# Replacing side chains on a minibinder for a metallo-beta-lactamase domain

The target is a bacterial metallo-beta-lactamase domain-containing protein: MRVMHKSFGDFGTNCYIVTKNGSSLVIDPGDGAKKWVLQNAQNLKAILCTHGHFDHIYDVSELKNELKIPVYINKFDAFMCENDIFGYMKNTFVPDILAQGDESFVVGDFSFKFHHFPGHTPGCSMIEINDAMFSGDFLFKGSIGRWDFPYSDKNEMLKSLEKCKNLKGNFALYPGHGESSTLKAEQQELDRWVEIVEKS

The starting design is an 85-residue minibinder: MDIFENIEYYSPYDIKDFAMFISYEVQNKGSLKEVIAILKKILELFKKFSKRDFGDNHKNYYRYLDRAEKRTKKLLDKFLEEEKK

Here is the predicted structure of the unmutated complex.
Amino acid sequence: MRVMHKSFGDFGTNCYIVTKNGSSLVIDPGDGAKKWVLQNAQNLKAILCTHGHFDHIYDVSELKNELKIPVYINKFDAFMCENDIFGYMKNTFVPDILAQGDESFVVGDFSFKFHHFPGHTPGCSMIEINDAMFSGDFLFKGSIGRWDFPYSDKNEMLKSLEKCKNLKGNFALYPGHGESSTLKAEQQELDRWVEIVEKS
Amino acid sequence: MDIFENIEYYSPYDIKDFAMFISYEVQNKGSLKEVIAILKKILELFKKFSKRDFGDNHKNYYRYLDRAEKRTKKLLDKFLEEEKK
């Protein structure tokens, strides 16, 4: 399995292409990602969204409609795809497959799992594929997503941080912004983040 | 919830959240004065962020921050003109 990435848009949003056995998945195609995805993906099977913020879903509609492939997102962020709630979207769309809680899927040779980590958004998720964890904006190298902005929730973030502390396995961490890390490295900071979020 | 009380814990990756917050406040505020006050606070915050050292691997962060600051200032100027009427 091979992971490629490039940052797109005004906010440096990471789009990932995962390729295995001549087929690809794309994760979080932001503003301007469509051309790069079409040039670098092989037999693209699906679009996966870690959450519904506009910078992670911006090019989804154009890719979905051009390639006739399904879009996966957690059910609690579907409203962000369907409605331009912040006024930044070019096109809205209806996601095809809504993950519910922690749910696994099979598409071609890919097996992937949505792990529900609400707080940054209601449907915020990390996506597990093999030994890779695509953390979106829940967990970054040296930071976490905001919990104190519109459609965020402090108490859900606290539950999600505790869930993440107990998550097992060795994963490369591929965040929505910035550099990659490992799940284990970022887990070591989670007690500190719990304290920060509790006091906010 | 006061997003301005936790500024020391902001990372370079939070700039897009401010863009969403600005849009949300513009859409949902009942008072022009409140929106102007929020935009002024966000501009002050962005100026503080431009002086932080986030390391060499965050070179593009300052470009993203500059864009966000310019957009916010343009919007503030628009609402200040509206307030004069």
């Amino acid at each position: 399995m091979r992971v490629m990435h490039k940052s797109f848009g005004d906010f440096g949003t990471n789009c990932y292409i995962v390729t295995k056995n001549g087929s690809s998945l794309v994760i979080d195609p932001g503003d301007g990602a469509k051309k790069w995805v079409l040039q670098n993906a092989q037999n693209l099977k699906a679009i996966l969204c870690t959450h519904g913020h506009f910078d992670h879903i911006y090019d989804v509609s154009e890719l979905k409609n051009e390639l006739k492939i399904p879009v996966y997102i957690n059910k609690f962020d579907a409203f962000m795809c369907e409605n331009d709630i912040f006024g930044y979207m070019k096109n809205t769309f209806v996601p095809d497959i809504l993950a519910q809680g922690d749910e696994s899927f099979v598409v071609g040779d890919f097996s992937f799992k949505f792990h529900h980590f609400p707080g940054h958004t209601p449907g915020c998720s990390m996506i597990e594929i093999n030994d890779a964890m695509f953390s979106g904006d829940f967990l970054f190298k040296g930071s976490i997503g905001r919990w104190d902005f519109p459609y965020s929730d402090k108490n859900e973030m606290l539950k999600s941080l505790e869930k993440c502390k107990n998550l097992k396995g060795n994963f490369a961490l591929y965040p929505g912004h910035g550099e990659s890390s490992t799940l284990k490295a970022e887990q070591q900071e989670l007690d500190r983040w719990v304290e920060i979020v509790e006091k906010s | 919830m006061d997003i301005f009380e936790n500024i020391e814990y902001y990372s370079p990756y939070d700039i897009k959240d401010f863009a969403m917050f600005i849009s949300y406040e513009v859409q949902n505020k009942g008072s022009l004065k409140e929106v102007i006050a929020i935009l002024k606070k966000i501009l002050e915050l962005f100026k503080k962020f431009s002086k932080r050292d986030f390391g060499d691997n965050h070179k593009n962060y300052y470009r993203y921050l500059d864009r966000a600051e310019k957009r916010t200032k343009k919007l503030l100027d628009k609402f200040l003109e509206e307030e004069k009427k």

The site is built mostly from target loops. It offers aromatic residues (Phe11, Phe86, Tyr88, Phe149, Tyr151), charged ones (Asp10, Arg146) and a polar cluster around His120, Asp137 and His177. The binder lays its first helix across this surface, flanked by its N-terminal loop and third helix.

All structures and binding changes here are computed, with none measured in the lab. Each variant is made from the best design so far and compared with it.

## Tyr10Asp

Q: Is Tyr10Asp likely to gain or lose affinity?

A: It is likely to lose a great deal. Tyr10, in the binder's N-terminal loop, rests against the target's Arg146 and Phe149. Aspartate forms a salt bridge with Arg146 but no longer reaches Phe149. An exposed ion pair is probably poor compensation for a ring that covers both residues.

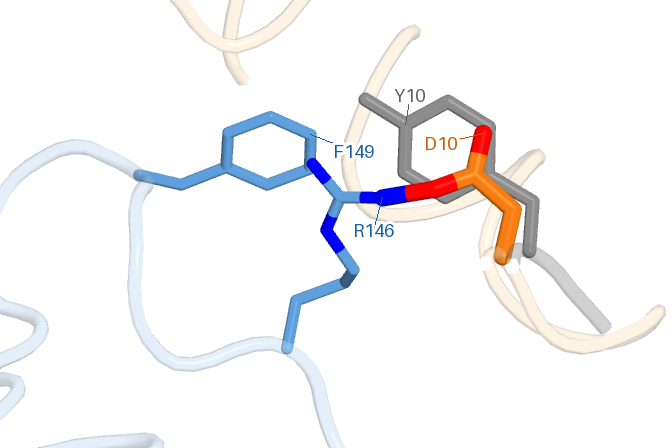
Tyr10Asp beside the target's Arg146 and Phe149, with the old side chain gray, the new one orange and target residues blue. Only one of the repeated predictions is pictured each time, with dashes for its possible hydrogen bonds; only those that persist from model to model count as bonds in the text.

## Asn6Phe

Q: Does Asn6Phe improve binding, or is it a liability?

A: It is predicted to be a major liability. Asn6, in the same loop, only grazes the target's Ser200. With phenylalanine there is no reliable bound model, so contacts cannot explain the loss. The loop may not accommodate a bulky, oily ring here.

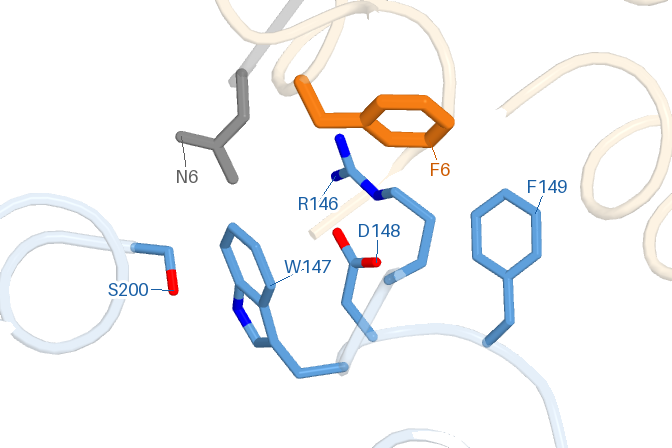
Asn6Phe with the target's Arg146, Trp147, Asp148, Phe149 and Ser200.

## Asp2Ser/Glu5Asp

Q: How does Asp2Ser/Glu5Asp bind compared with the best design so far?

A: It is predicted to bind more tightly, and both replacements are carried forward. Neither loop position holds a lasting target contact, before or after. Elsewhere, the binder's Arg67 gains a hydrogen bond to the backbone of target Asp10, and its Arg71 meets target Phe11. Binder Met1 leaves target Asp148, and binder Asp14 loses its salt bridge to target Arg146.

Removing a negative charge may suit a tail lying near the target's Asp148, but the contacts give no clear explanation, and neither replacement can be credited alone.

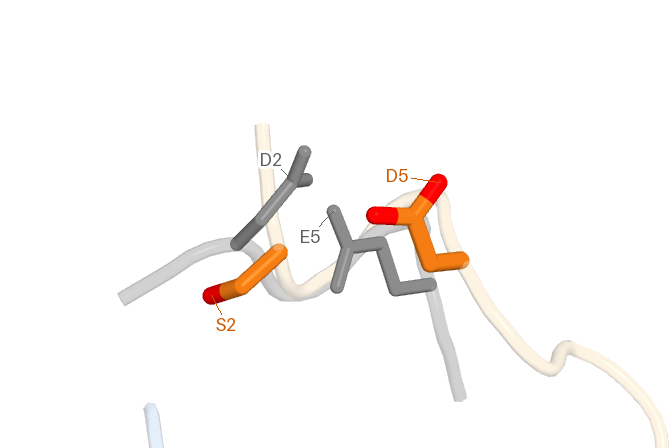
Asp2Ser/Glu5Asp, with no target residue near enough to draw.

## Gln27Lys/Tyr61Met

Q: Should we expect Gln27Lys/Tyr61Met to raise or lower affinity?

A: Expect a steep drop. Gln27, on helix 1, hydrogen bonds to the backbone of the target's Ile85, whereas lysine bonds to that of Asp84. Position 61, on helix 3, has no steady target contact either way. The binder's Tyr10 loses target Phe149, and its Arg67 loses target Asp10. Either replacement could be shifting how the binder sits.

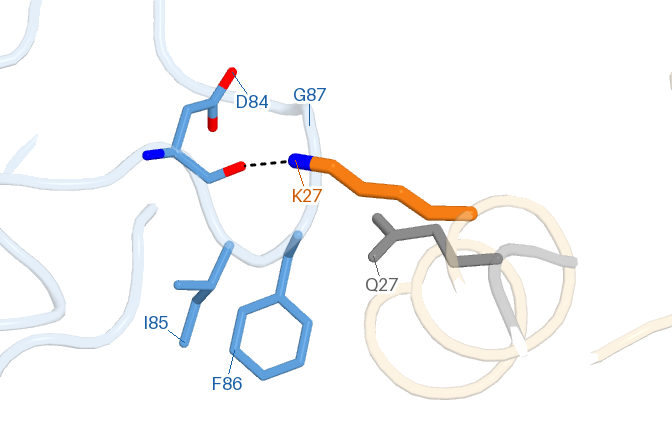
Gln27Lys near the target's Asp84, Ile85, Phe86 and Gly87.

## Ser23Asn/Asp77Lys

Q: Does Ser23Asn/Asp77Lys help or hurt binding?

A: It hurts badly in the prediction. Ser23, on helix 1, hydrogen bonds to the backbone of the target's Phe86 and nestles against Phe86 and Tyr88. Asparagine keeps the bond and Tyr88 but loses the snug fit with Phe86. Asp77Lys reverses a charge on helix 3 without engaging the target. This variant alone cannot divide the cost between them.

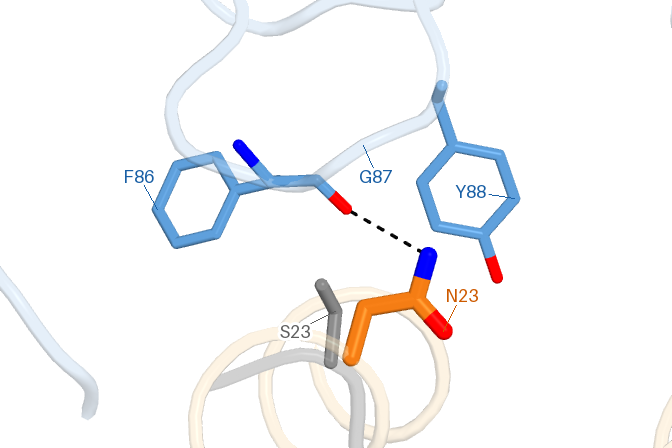
Ser23Asn beside the target's Phe86, Gly87 and Tyr88.

## Lys16Leu/Tyr24Gly

Q: Does Lys16Leu/Tyr24Gly bind more tightly or more weakly?

A: It is predicted to bind far more weakly. Both positions are on helix 1. Lys16 lies along the target's Phe11 and His177 and forms a salt bridge with Asp137, while Tyr24 covers the target's Pro150 and Tyr151. The variant yields no trustworthy pose. Leucine cannot pair with a charge, and glycine both removes the ring and tends to loosen helices, so either could be responsible.

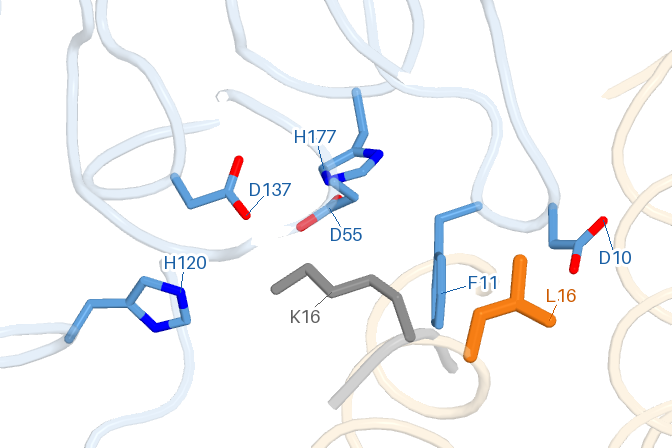
Lys16Leu among the target's Asp10, Phe11, Asp55, His120, Asp137 and His177.

## Lys16Phe/Tyr24Leu

Q: Is affinity likely to rise or fall with Lys16Phe/Tyr24Leu?

A: It is likely to fall sharply. Phenylalanine touches the target's Phe11, His53 and Asp55, giving up His177 and the Asp137 salt bridge. Leucine keeps the target's Pro150 and Tyr151 and adds Phe86. With position 24 still engaged, the lost charge at 16 is a plausible cause, though it is not isolated.

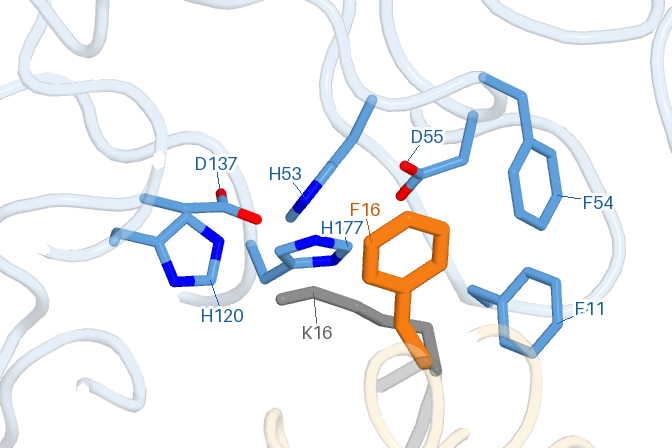
Lys16Phe among the target's Phe11, His53, Phe54, Asp55, His120, Asp137 and His177.

## Lys16Thr/Phe18Tyr

Q: Is Lys16Thr/Phe18Tyr an improvement or a liability?

A: It is a predicted liability, though milder than the other Lys16 variants. Threonine meets the target's Phe11 and Asp55 but makes no salt bridge. On the same helix, tyrosine at 18 keeps phenylalanine's contact with target Phe149. The binder's Tyr10, however, loses both its partners.

Every Lys16 variant so far drops the charge and fares worse, suggesting that this polar pocket favors a long, positive side chain. Each also carries a second replacement.

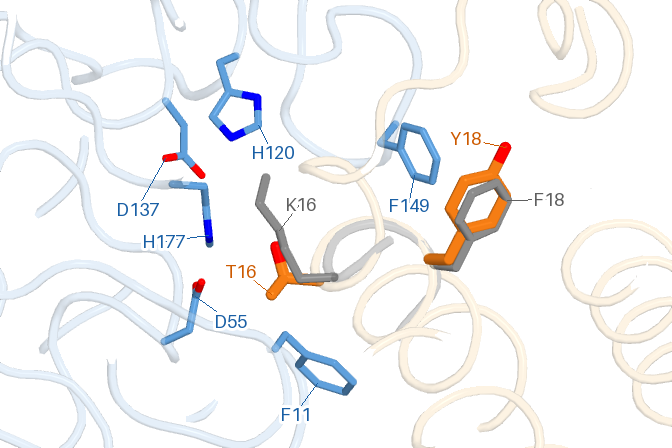
Lys16Thr/Phe18Tyr with the target's Phe11, Asp55, His120, Asp137, Phe149 and His177.

## Tyr10Gln/Phe21Ile

Q: How does Tyr10Gln/Phe21Ile compare with the best design so far?

A: Its modelled binding is much weaker. Glutamine only brushes the target's Arg146 and misses Phe149. On helix 1, Phe21 spans the target's Phe149 and Pro150, while isoleucine reaches just Phe149. Two rings leave the same patch at once, and the lost coverage probably explains the drop.

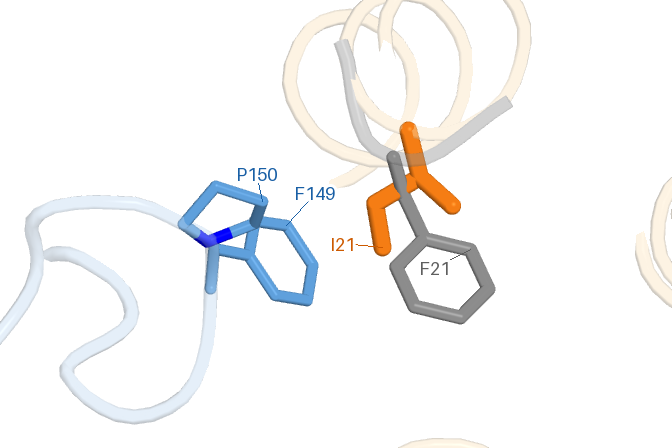
Phe21Ile beside the target's Phe149 and Pro150.

## Tyr24Trp

Q: Is Tyr24Trp likely to gain or lose affinity?

A: It is likely to lose affinity. Tryptophan keeps tyrosine's contacts with the target's Pro150 and Tyr151 and adds Phe86. On helix 3, though, Arg67 loses its bond to the backbone of target Asp10, and Arg71 leaves target Phe11. The larger ring may nudge the binder, so an extra local contact need not mean a better fit.

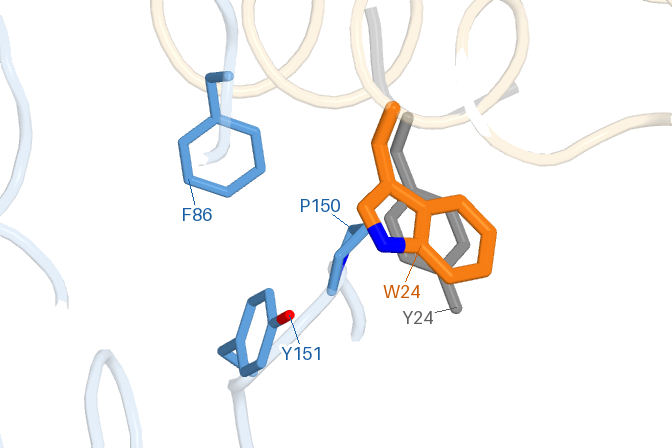
Tyr24Trp with the target's Phe86, Pro150 and Tyr151.

## Ser23Asn

Q: Does Ser23Asn on its own improve binding or set it back?

A: It sets predicted binding back. Asparagine again keeps the backbone hydrogen bond but loses serine's close fit against target Phe86, and the binder's Gln27 loses its bond to target Ile85. The spot seems to suit a very small polar residue. The loss was larger with Asp77Lys included, suggesting that replacement carries its own cost.

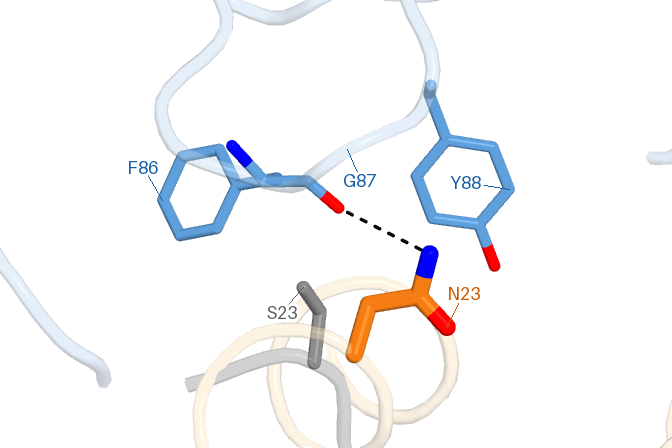
Ser23Asn next to the target's Phe86, Gly87 and Tyr88.

## Tyr9Arg

Q: How tightly does Tyr9Arg bind relative to the best design so far?

A: Far less tightly, according to the prediction. Tyr9, in the N-terminal loop, leans on Ile196 in a target helix. Arginine keeps that contact, so the local contacts do not explain the loss. A ring may suit isoleucine better than a flexible charged chain does, especially with the target's Arg192 nearby.

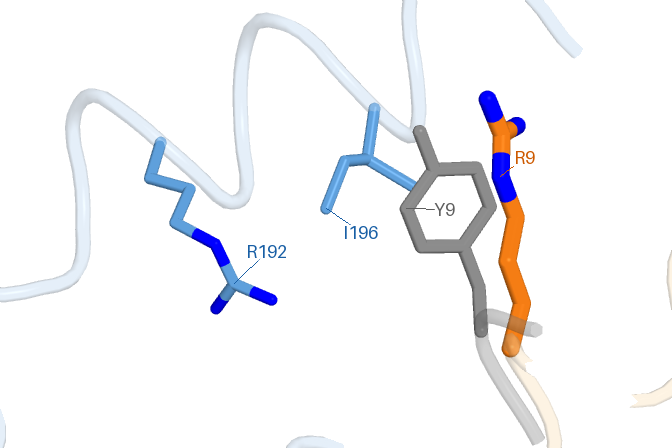
Tyr9Arg near the target's Arg192 and Ile196.

## Asp17Met/Arg71Gly

Q: Would Asp17Met/Arg71Gly be expected to gain or lose affinity?

A: A large loss is expected. Asp17, on helix 1, sits against the target's Arg146 and Phe149. Arg71, on helix 3, forms a salt bridge with the target's Asp10 and touches Phe11. No dependable complex emerges for the variant. Each replacement removes a charge near an opposite one, and glycine may also weaken the helix, but their effects cannot be separated.

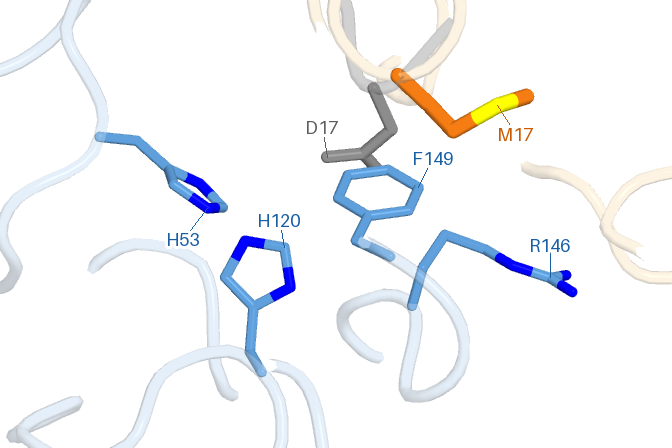
Asp17Met with the target's His53, His120, Arg146 and Phe149.

## Tyr10Val/Asn57Arg

Q: Is Tyr10Val/Asn57Arg a benefit or a liability?

A: It is modelled as a severe liability. Valine scarcely reaches the target's Arg146 and loses Phe149. Loop residue Asn57 touches the target's Glu179, but arginine ends up near the target's Lys141, where like charges may repel. Both could contribute, and the result fits the earlier signs that position 10 favors a ring.

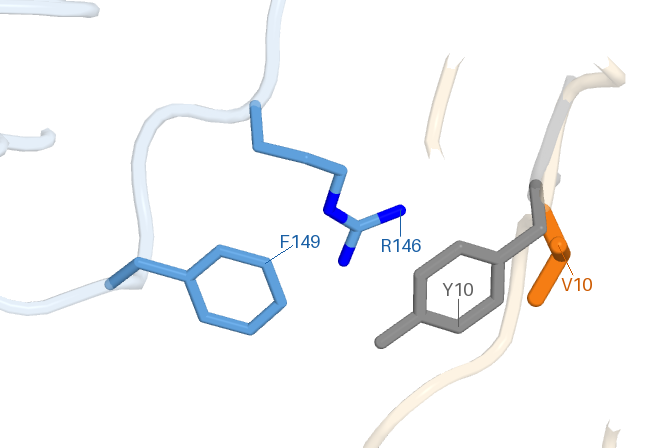
Tyr10Val beside the target's Arg146 and Phe149.

## Ala68Leu

Q: How does Ala68Leu bind compared with the best design so far?

A: It is predicted to bind more tightly and is carried forward. Ala68, on helix 3, just skims the target's Phe11, and leucine has no consistent target contact. Elsewhere, binder Tyr24 gains target Phe86 and binder Arg67 gains a salt bridge with target Asp10, while binder Arg71 leaves target Phe11. The benefit looks indirect: leucine may improve the binder's internal packing and so reposition its helices.

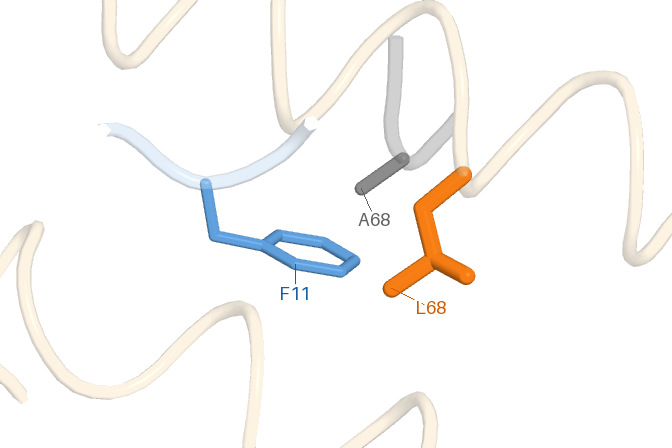
Ala68Leu near the target's Phe11.

## Tyr64Gln

Q: Is Tyr64Gln likely to gain or lose affinity?

A: Likely neither; affinity probably holds, and the replacement is not kept. Tyr64, on helix 3, lies across the target's Asp10, Phe11 and Gly12. Glutamine touches only Phe11 but hydrogen bonds to its backbone. That bond may offset the smaller footprint and the lost salt bridge between binder Arg71 and target Asp10.

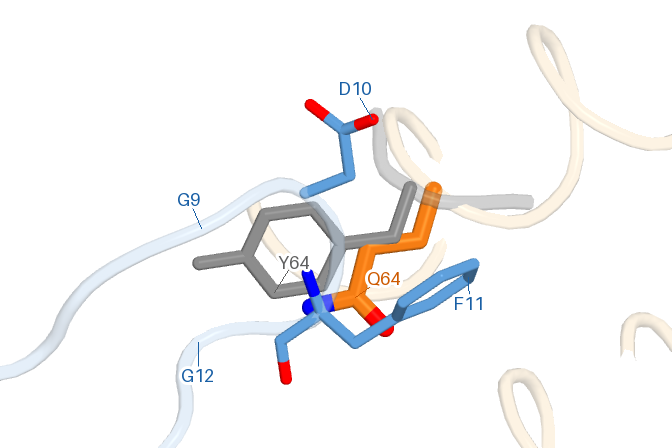
Tyr64Gln with the target's Gly9, Asp10, Phe11 and Gly12.

## What this target wants from a binder

The best design overall carries Asp2Ser/Glu5Asp/Ala68Leu: MSIFDNIEYYSPYDIKDFAMFISYEVQNKGSLKEVIAILKKILELFKKFSKRDFGDNHKNYYRYLDRLEKRTKKLLDKFLEEEKK

It is predicted to bind far better than the starting design, with a confidently modelled interface.

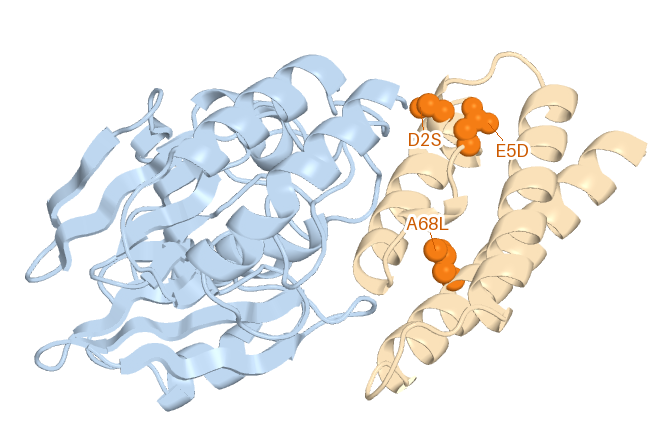
The final complex, with the target pale blue, the binder pale orange and side chains that differ from the start as orange spheres.

The predictions favor aromatic cover for the target's Arg146, Phe149 and Pro150, supplied by the binder's Tyr10, Phe18 and Phe21. The evidence is strongest for Tyr10. They also favor tyrosine at 9 against target Ile196, and tyrosine over tryptophan at 24. The binder's Tyr13, Ile15, Ala19 and Met20 fill out the interface but were never varied.

Among polar residues, the predictions favor a small serine at 23 against the target's Phe86. Paired replacements point less firmly to keeping the binder's Lys16 for target Asp137, Asp17 beside target Arg146, and Arg71, along with the untested Arg67, facing target Asp10. Position 64 accepts either tyrosine or glutamine.

The predictions argue against trading the ring at 9 or 10 for a charge, adding bulk at 6, 23 or 24, and probably placing a positive charge near the target's Lys141. All the retained replacements lie at positions with no steady target contact, so the favored approach is to preserve the contact face and adjust the residues that support it.